Interviewer: The target is a cold-shock protein from Mesorhizobium: MESEGTVKWYNPQKGFGFIAPENGEKDIFVHATALTRSGLSMLMEGQKVFVQCGQGKKGLEVRSIRLA

The starting binder is a nanobody: QVQLVESGGGVVQPGRSLRLSCAASGSFLVIYRMGWYRQAPGKQRELVASIGVFSGITNYADSVKGRFTISRDNSKNTMYLQMNSLKPEDTAVYYCYADVVYETSSGVREQGRYWGQGTQVTVSS

Backbone model:
């Protein structure tokens, strides 16, 4: 199931950032590999997105992402 | 462990300017936002200004728009607040903050906020 969120920040040099969910729940970690799998190269603060999340070894993270 | 050191506070007459500095040091993966809050006697701490480290997007309290400018020096993890046209109502302790990412002992990347100790700004005739 997709969730709506906003890009909180993304550091392209380190290849990760966080998505703020629209419903106000905990921010969701996003790694550059999820962007690549989804056909994206980077994210910009303030972009609206839809994400699918899954439990990774280090906690909840974005599995797929598309711009709204 | 992140340490924030403010400097530049003082006592000035109305209409004058001050420039606050905030230097961040310590161990962290990323600083992604920095900013200033202030607290006057008997009042709640309020946001003054903030800046996104990667986006450059700034936010200001309405009471300081046009008079205060937040900026930062990418090379030094240092942020500045230029405060022009100071008024007695700007009298407060100013606290810098930084939003950072750190890695827990289990390897999870977490977001957190760190605060400086505060620097007093007093505007009086």
């Amino acid at each position: 199931m997709e969730s709506e969120g906003t890009v909180k920040w993304y550091n392209p040099q380190k290849g990760f950032g966080f998505i703020a969910p629209e419903n106000g729940e905990k921010d969701i970690f996003v790694h550059a590999t999820a962007l690549t799998r989804s056909g994206l190269s980077m994210l910009m603060e303030g972009q609206k997105v839809f994400v699918q999340c899954g439990q990774g070894k280090k906690g909840l993270e974005v599995r797929s992402i598309r711009l709204a | 462990q992140v340490q924030l050191v403010e400097s530049g506070g003082g006592v000035v007459q109305p209409g004058r300017s001050l420039r606050l500095s905030c230097a961040a040091s310590g161990s962290f993966l990323v600083i992604y936002r920095m900013g200033w809050y202030r607290q006057a006697p008997g009042k709640q701490r309020e946001l003054v200004a903030s800046i996104g480290v990667f986006s450059g997007i700034t936010n200001y309290a309405d009471s300081v728009k046009g008079r205060f400018t937040i900026s930062r020096d990418n090379s030094k993890n240092t942020m500045y607040l230029q405060m022009n046209s100071l008024k007695p109502e700007d009298t407060a302790v100013y606290y810098c903050y930084a939003d950072v990412v750190y890695e827990t002992s289990s390897g999870v990347r977490e977001q957190g906020r760190y605060w400086g100790q505060g620097t007093q700004v007093t505007v009086s005739s």

With each chain numbered sequentially, rather than by an antibody scheme, what does the site look like?

Designer: The target's strands display the aromatic residues Trp9, Tyr10, Phe16, Phe18 and Phe29, alongside Lys8 and Asn11. Its loops add charged residues, including Lys14, Lys26, Asp27, Glu45 and Lys58. The nanobody meets this surface with its three binding loops, CDR1, CDR2 and CDR3. Every structure and change in binding here is computed, not measured.

Interviewer: Each candidate mutates the incumbent, the best binder so far. Describe the change in predicted affinity from Tyr32Val, in CDR1.

Designer: Predicted affinity falls sharply. Tyr32 lies against the target's Lys8 and Trp9, and with valine there is no reliable model of the complex. A short, branched side chain probably cannot replace the broad ring against tryptophan and lysine's hydrocarbon stem.

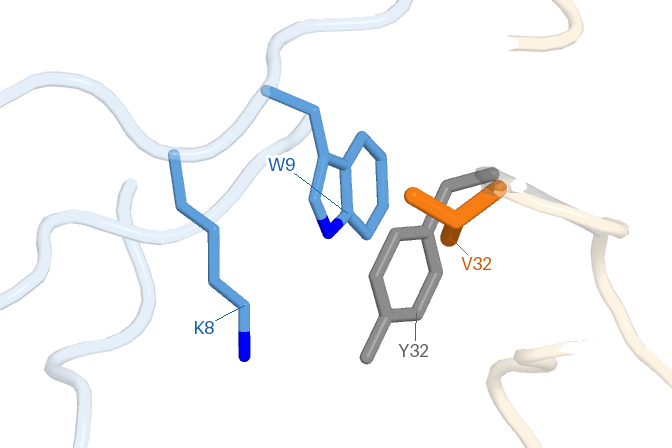
Tyr32Val beside the target's Lys8 and Trp9, with the old side chain gray, the new one orange and target residues blue. Each close-up shows one of several predicted models, with close polar atoms joined by dashes; a bond that most other predictions lack is treated as absent in the text.

Interviewer: What is your verdict on Tyr32Met with Arg109Ser, in CDR3: a predicted help, a hindrance, or neither?

Designer: A large hindrance, with the binding geometry again uncertain. The candidate gives up the tyrosine ring and also the arginine that rests on the target's Phe16 and Phe29. Replacing Tyr32 could be enough to explain it, so serine's share is unknown.

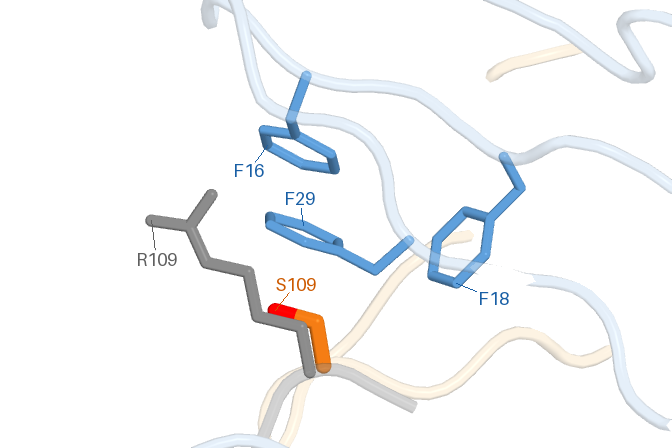
Arg109Ser with the target's Phe16, Phe18 and Phe29.

Interviewer: I'm curious whether Gly107Met, in CDR3, is expected to hold the target more firmly than the incumbent does.

Designer: No, about as firmly. Glycine only grazes the target's Lys58, and so does methionine, whose extra hydrophobic surface seems to go unused. The starting design stays.

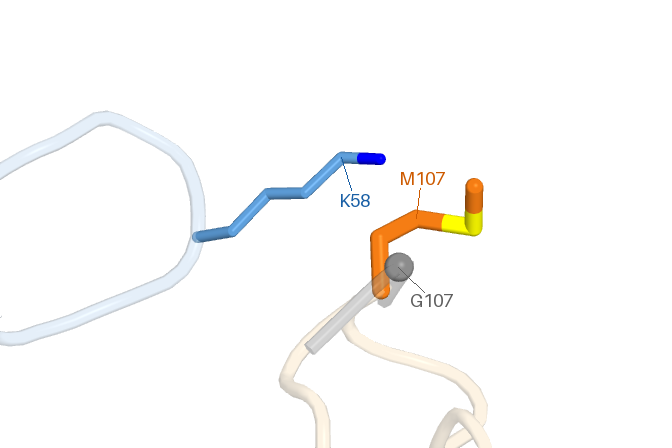
Gly107Met near the target's Lys58.

Interviewer: What happens to predicted affinity with Gly52Pro, in CDR2?

Designer: It holds about steady. Glycine's faint contact with the target's Glu45 disappears, and other contacts shift. The binder's Ser55 loses its hydrogen bond to Glu45, while the backbone of its Ile57 gains one. Its Gln111 takes over from Tyr32 against the target's Lys8, and its Phe54 leaves Trp9. These exchanges may roughly cancel, and proline is not kept.

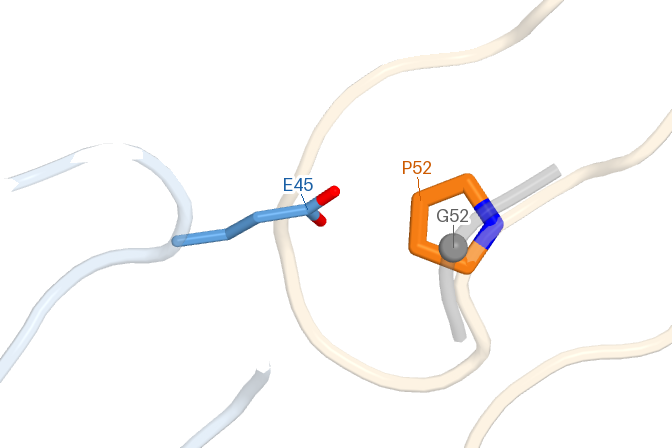
Gly52Pro near the target's Glu45.

Interviewer: Does Ser55Asn, also in CDR2, help or hinder predicted binding?

Designer: It hinders. Serine both hydrogen-bonds to the target's Glu45 and nestles against it. Asparagine keeps the bond but not the close fit, and the binder's Ile57 loses its hold on Glu45 too. Gln111 gains contact with the target's Lys8, apparently too little to compensate. A hydrogen bond alone seems insufficient here.

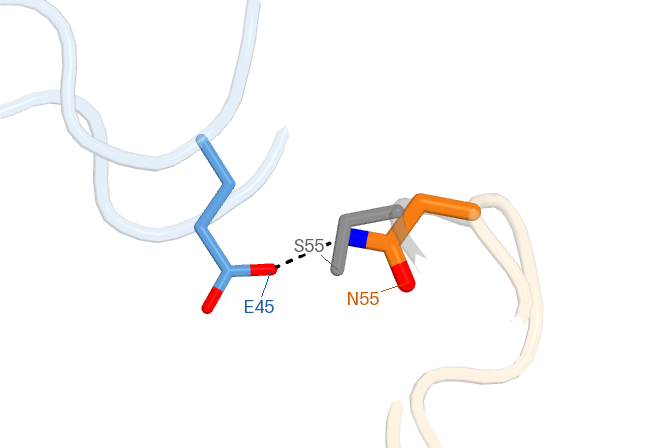
Ser55Asn beside the target's Glu45.

Interviewer: Is the target predicted to be bound more firmly with Leu29Trp in CDR1 and Gln111Tyr in CDR3?

Designer: No, far less firmly. Leucine just brushes the target's Lys14, whereas tryptophan reaches Phe16. Meanwhile the binder's Val101 and Arg109 lose Phe16 and its Val30 loses Lys14, despite new contacts with the target's Tyr10 and Phe18. Tyr111 lies against the target's Lys8 and Phe18 but lacks glutamine's hydrogen bonds to Trp9 and Asp27. Crowding, lost polar pairing or both could be responsible.

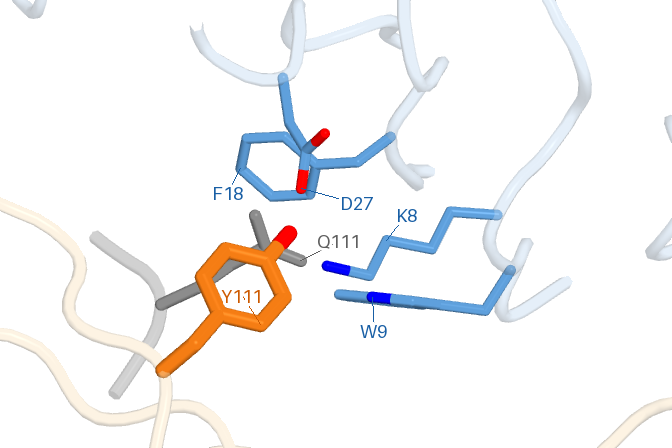
Gln111Tyr among the target's Lys8, Trp9, Phe18 and Asp27.

Interviewer: Describe the change in predicted affinity from Phe54Tyr, in CDR2.

Designer: There is essentially none. Both rings sit against the target's Trp9 and Asn11, and tyrosine adds a hydrogen bond to Asn11. That bond may merely replace one to water. The incumbent stands.

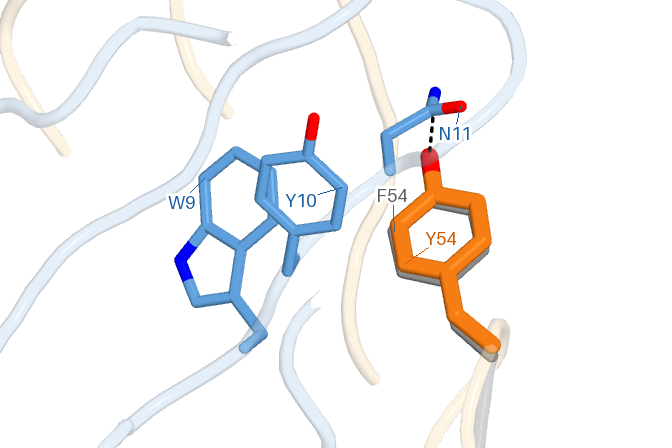
Phe54Tyr with the target's Trp9, Tyr10 and Asn11.

Interviewer: And your verdict on the prediction for Phe54Ile?

Designer: A help, and this becomes the incumbent. Isoleucine stays against the target's Asn11 but gives up Trp9. The contacts don't explain the gain, though they show that the modelled interface can do without a ring here.

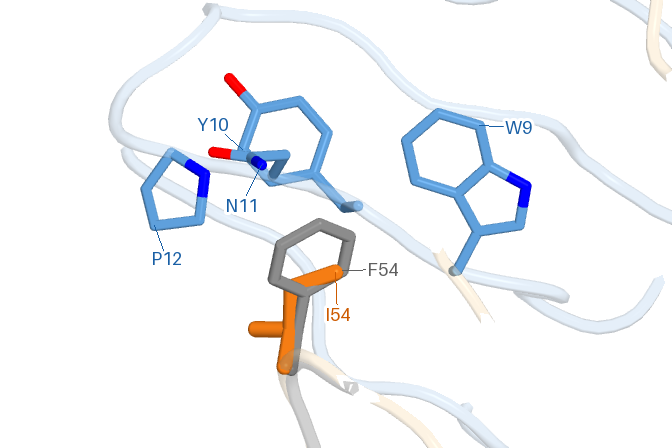
Phe54Ile with the target's Trp9, Tyr10, Asn11 and Pro12.

Interviewer: Would Ile57His, in CDR2, be expected to grip more firmly than this incumbent?

Designer: No, less firmly. Isoleucine leans on the target's Glu45, which histidine hardly reaches. A polar ring might look a good partner for glutamate, but the aliphatic side chain seems to fit better.

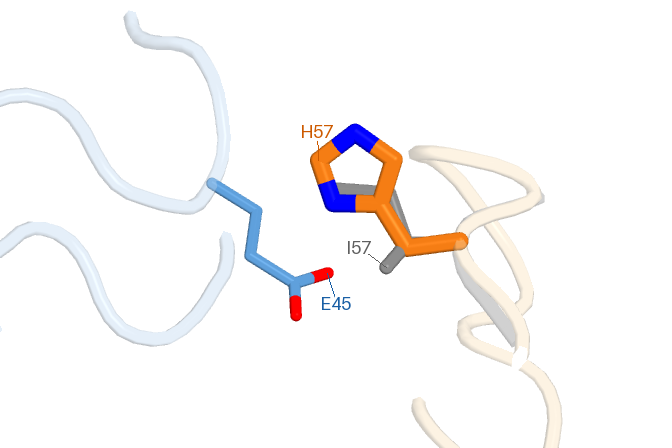
Ile57His beside the target's Glu45.

Interviewer: How does predicted affinity respond to Ile54Val with Ser55Ile?

Designer: It falls. Valine still touches the target's Asn11. Ile55 lies against the target's Met44 and Glu45, but has no hydroxyl to preserve serine's hydrogen bond. That loss is a plausible cause, although trimming position 54 may contribute.

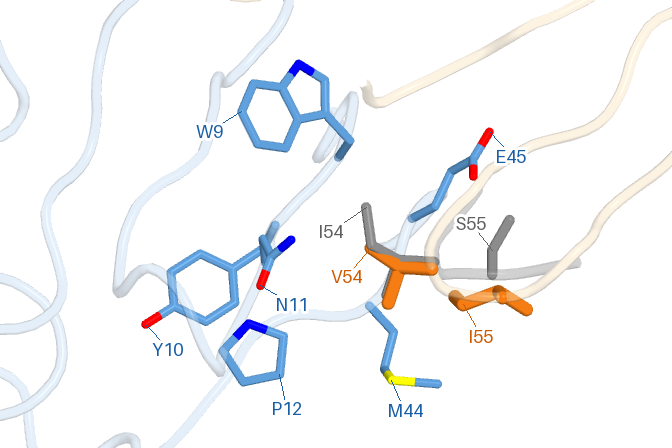
Ile54Val and Ser55Ile with the target's Trp9, Asn11, Met44 and Glu45.

Interviewer: Ser55Arg with Arg109His: a help, a hindrance, or neither in the prediction?

Designer: A hindrance. Arg55 settles against the target's Met44 instead of pairing with Glu45, and the binder's Ile57 also comes off Glu45. His109 keeps arginine's contacts with the target's Phe16 and Phe29. Suspicion falls on position 55, where an opposite charge brings no salt bridge, but histidine is not cleared.

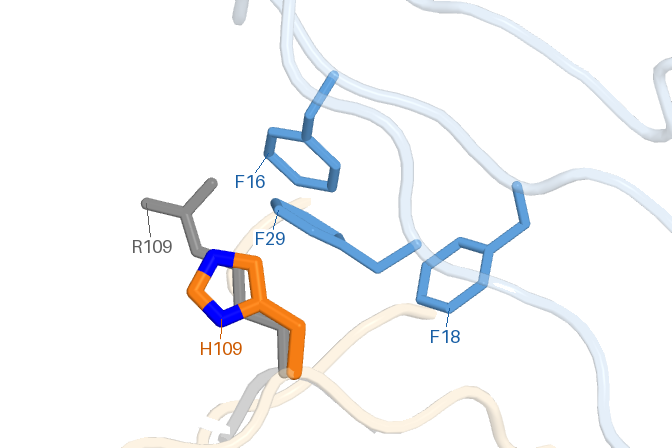
Arg109His with the target's Phe16, Phe18 and Phe29.

Interviewer: I'm curious whether Arg33Lys, in CDR1, with Gly107Thr makes for firmer predicted binding.

Designer: No, weaker. Arg33 forms a salt bridge with the target's Glu45, while the shorter lysine finds no lasting partner despite having the same charge. Thr107, like glycine, only skims the target's Lys58. However, the binder's Val108 slips off that lysine and its Arg109 comes near it, positive against positive. Either disturbance could matter.

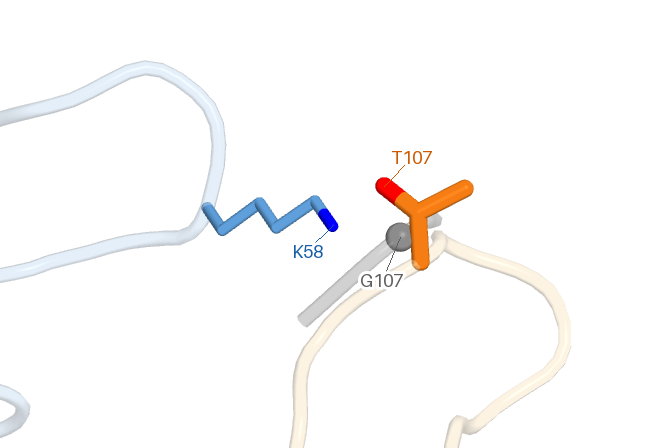
Gly107Thr near the target's Lys58.

Interviewer: Describe the change in predicted affinity from Ile54Phe with Arg109Tyr.

Designer: It rises, giving a new incumbent. The restored Phe54 extends beyond the target's Asn11 to Trp9 and Tyr10. Tyr109 keeps Phe16 and Phe29, and adds contact with the target's Lys58, including a hydrogen bond between their backbones. This candidate differs from the start only by Arg109Tyr, yet outdoes a design that already beat the start, so tyrosine earns credit. A neutral ring plausibly suits a spot between phenylalanines and a lysine better than a positive charge does.

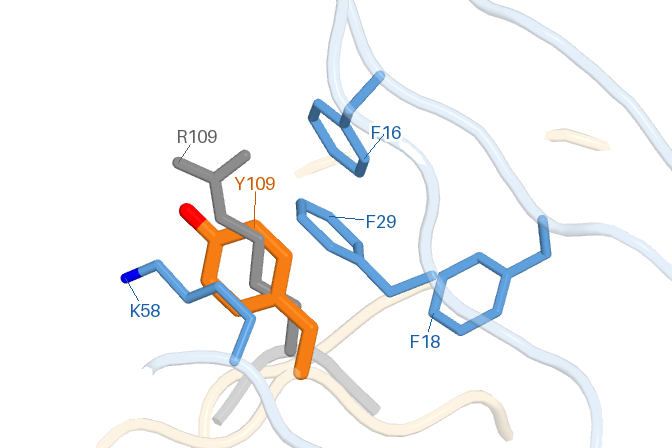
Arg109Tyr among the target's Phe16, Phe18, Phe29 and Lys58.

Interviewer: What is the predicted verdict on Val30Arg, in CDR1, with Gly52Asn?

Designer: A large hindrance. Val30 fits against the target's Trp9, Lys14 and Phe16, whereas arginine keeps only Lys14, a like charge. Asn52 touches and hydrogen-bonds to the target's Glu45, which glycine scarcely reaches, but the binder's Ser55 loses its snug fit there. Leaving the aromatic patch looks costly, though the two effects cannot be separated.

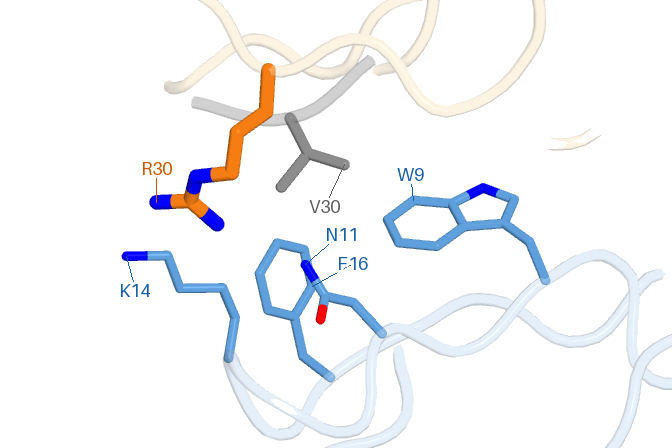
Val30Arg with the target's Trp9, Asn11, Lys14 and Phe16.

Interviewer: Do Val108Glu and Glu110Trp, both in CDR3, leave the modelled complex held more firmly?

Designer: No, about as firmly, so neither is kept. Glu108 retains valine's contact with the target's Lys58 and adds Gly59. Trp110 gives up glutamate's salt bridge to the target's Lys26 and makes only glancing contact. Either that bridge contributes little or the changes offset each other.

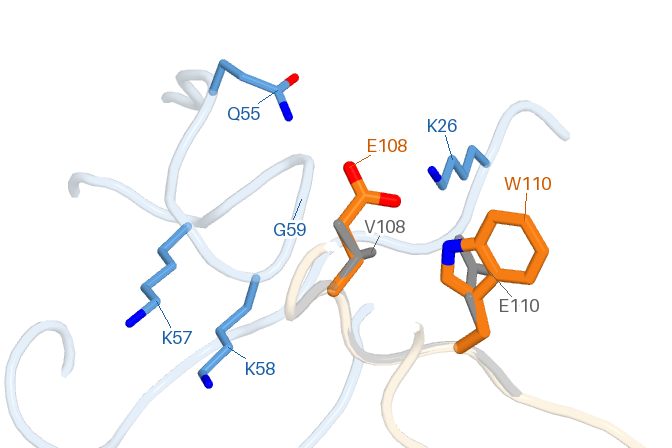
Val108Glu and Glu110Trp with the target's Lys26, Lys57, Lys58 and Gly59.

Interviewer: Where does predicted affinity go with Val101Pro and Tyr109Thr, in the same loop?

Designer: Down. Proline keeps valine's contacts with the target's Trp9 and Phe16. Thr109 preserves Phe29 and the backbone bond to Lys58, and picks up Phe18, but no longer lies against the target's Phe16 or Lys58. The binder's Val30 also loses Phe16, and its Tyr32 loses Lys8. The missing ring, proline's constraint on the loop, or both may be to blame.

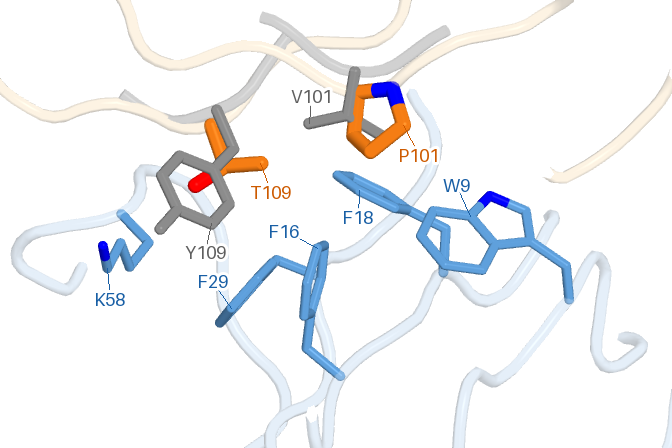
Tyr109Thr and Val101Pro with the target's Trp9, Phe16, Phe18, Phe29 and Lys58.

Interviewer: Val30Ser with Val101Ala: a predicted help, a hindrance, or neither?

Designer: A help, and both are carried forward. Ser30 stays on the target's Trp9 and trades Lys14 and Phe16 for a hydrogen bond to Asn11. Ala101 still touches Trp9 and Phe16. The binder's Leu29 now rests on Phe16 and hydrogen-bonds through its backbone to Lys14, while its Phe54 reaches the target's Pro12. Smaller side chains may let the loops settle closer, but neither mutation can be credited alone.

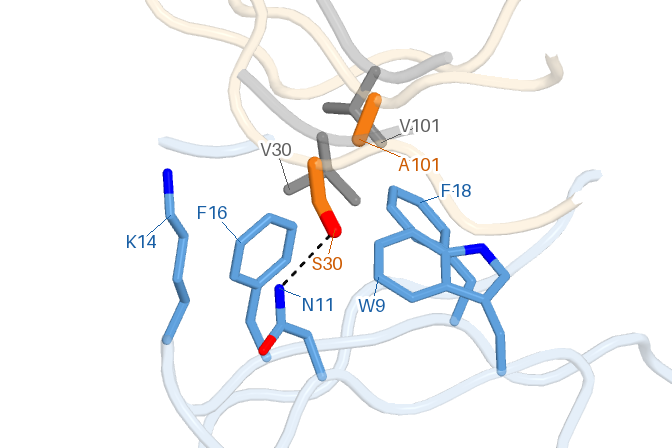
Val30Ser and Val101Ala with the target's Trp9, Asn11, Lys14, Phe16 and Phe18.

Interviewer: Which design comes out best overall?

Designer: That one, carrying Val30Ser, Val101Ala and Arg109Tyr. Its modelled interface is confident, and it is predicted to bind far better than the start. Its sequence is: QVQLVESGGGVVQPGRSLRLSCAASGSFLSIYRMGWYRQAPGKQRELVASIGVFSGITNYADSVKGRFTISRDNSKNTMYLQMNSLKPEDTAVYYCYADVAYETSSGVYEQGRYWGQGTQVTVSS

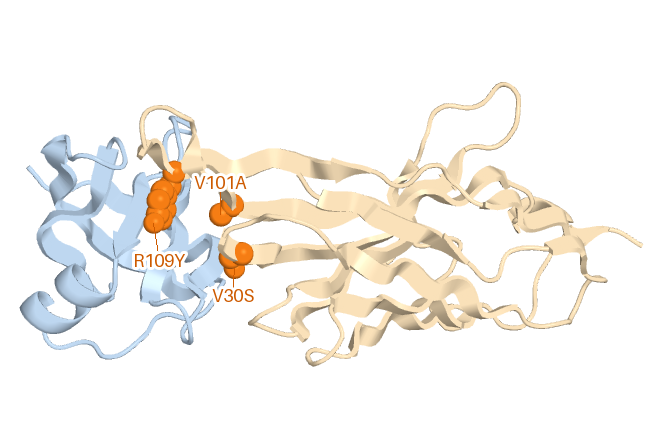
The whole final complex, with the target pale blue, the binder pale orange and side chains that differ from the start as orange spheres.

Interviewer: What does this target want from a binder?

Designer: The predictions favor tyrosine at binder position 32, against the target's Lys8 and Trp9, and at 109, against Phe16, Phe29 and Lys58. They favor small side chains at 30 and 101, taken together, with Leu29 alongside. The best design also keeps Gln111, hydrogen-bonded to the target's Lys8, Trp9 and Asp27. Around the target's Glu45, the preferred set is Arg33 for a salt bridge, Ser55 for a compact hydrogen bond and Ile57 for aliphatic contact. Position 54 accepts a ring or isoleucine, while 107, and 108 and 110 as a pair, appear tolerant.

The predictions argue against removing the ring at 32, enlarging 55 or putting histidine at 57. Bulkier residues at 29, 30 and 111, and lysine at 33, also look risky, though that evidence comes from paired mutations. An added hydrogen bond or larger side chain is not favored when it costs the surrounding fit.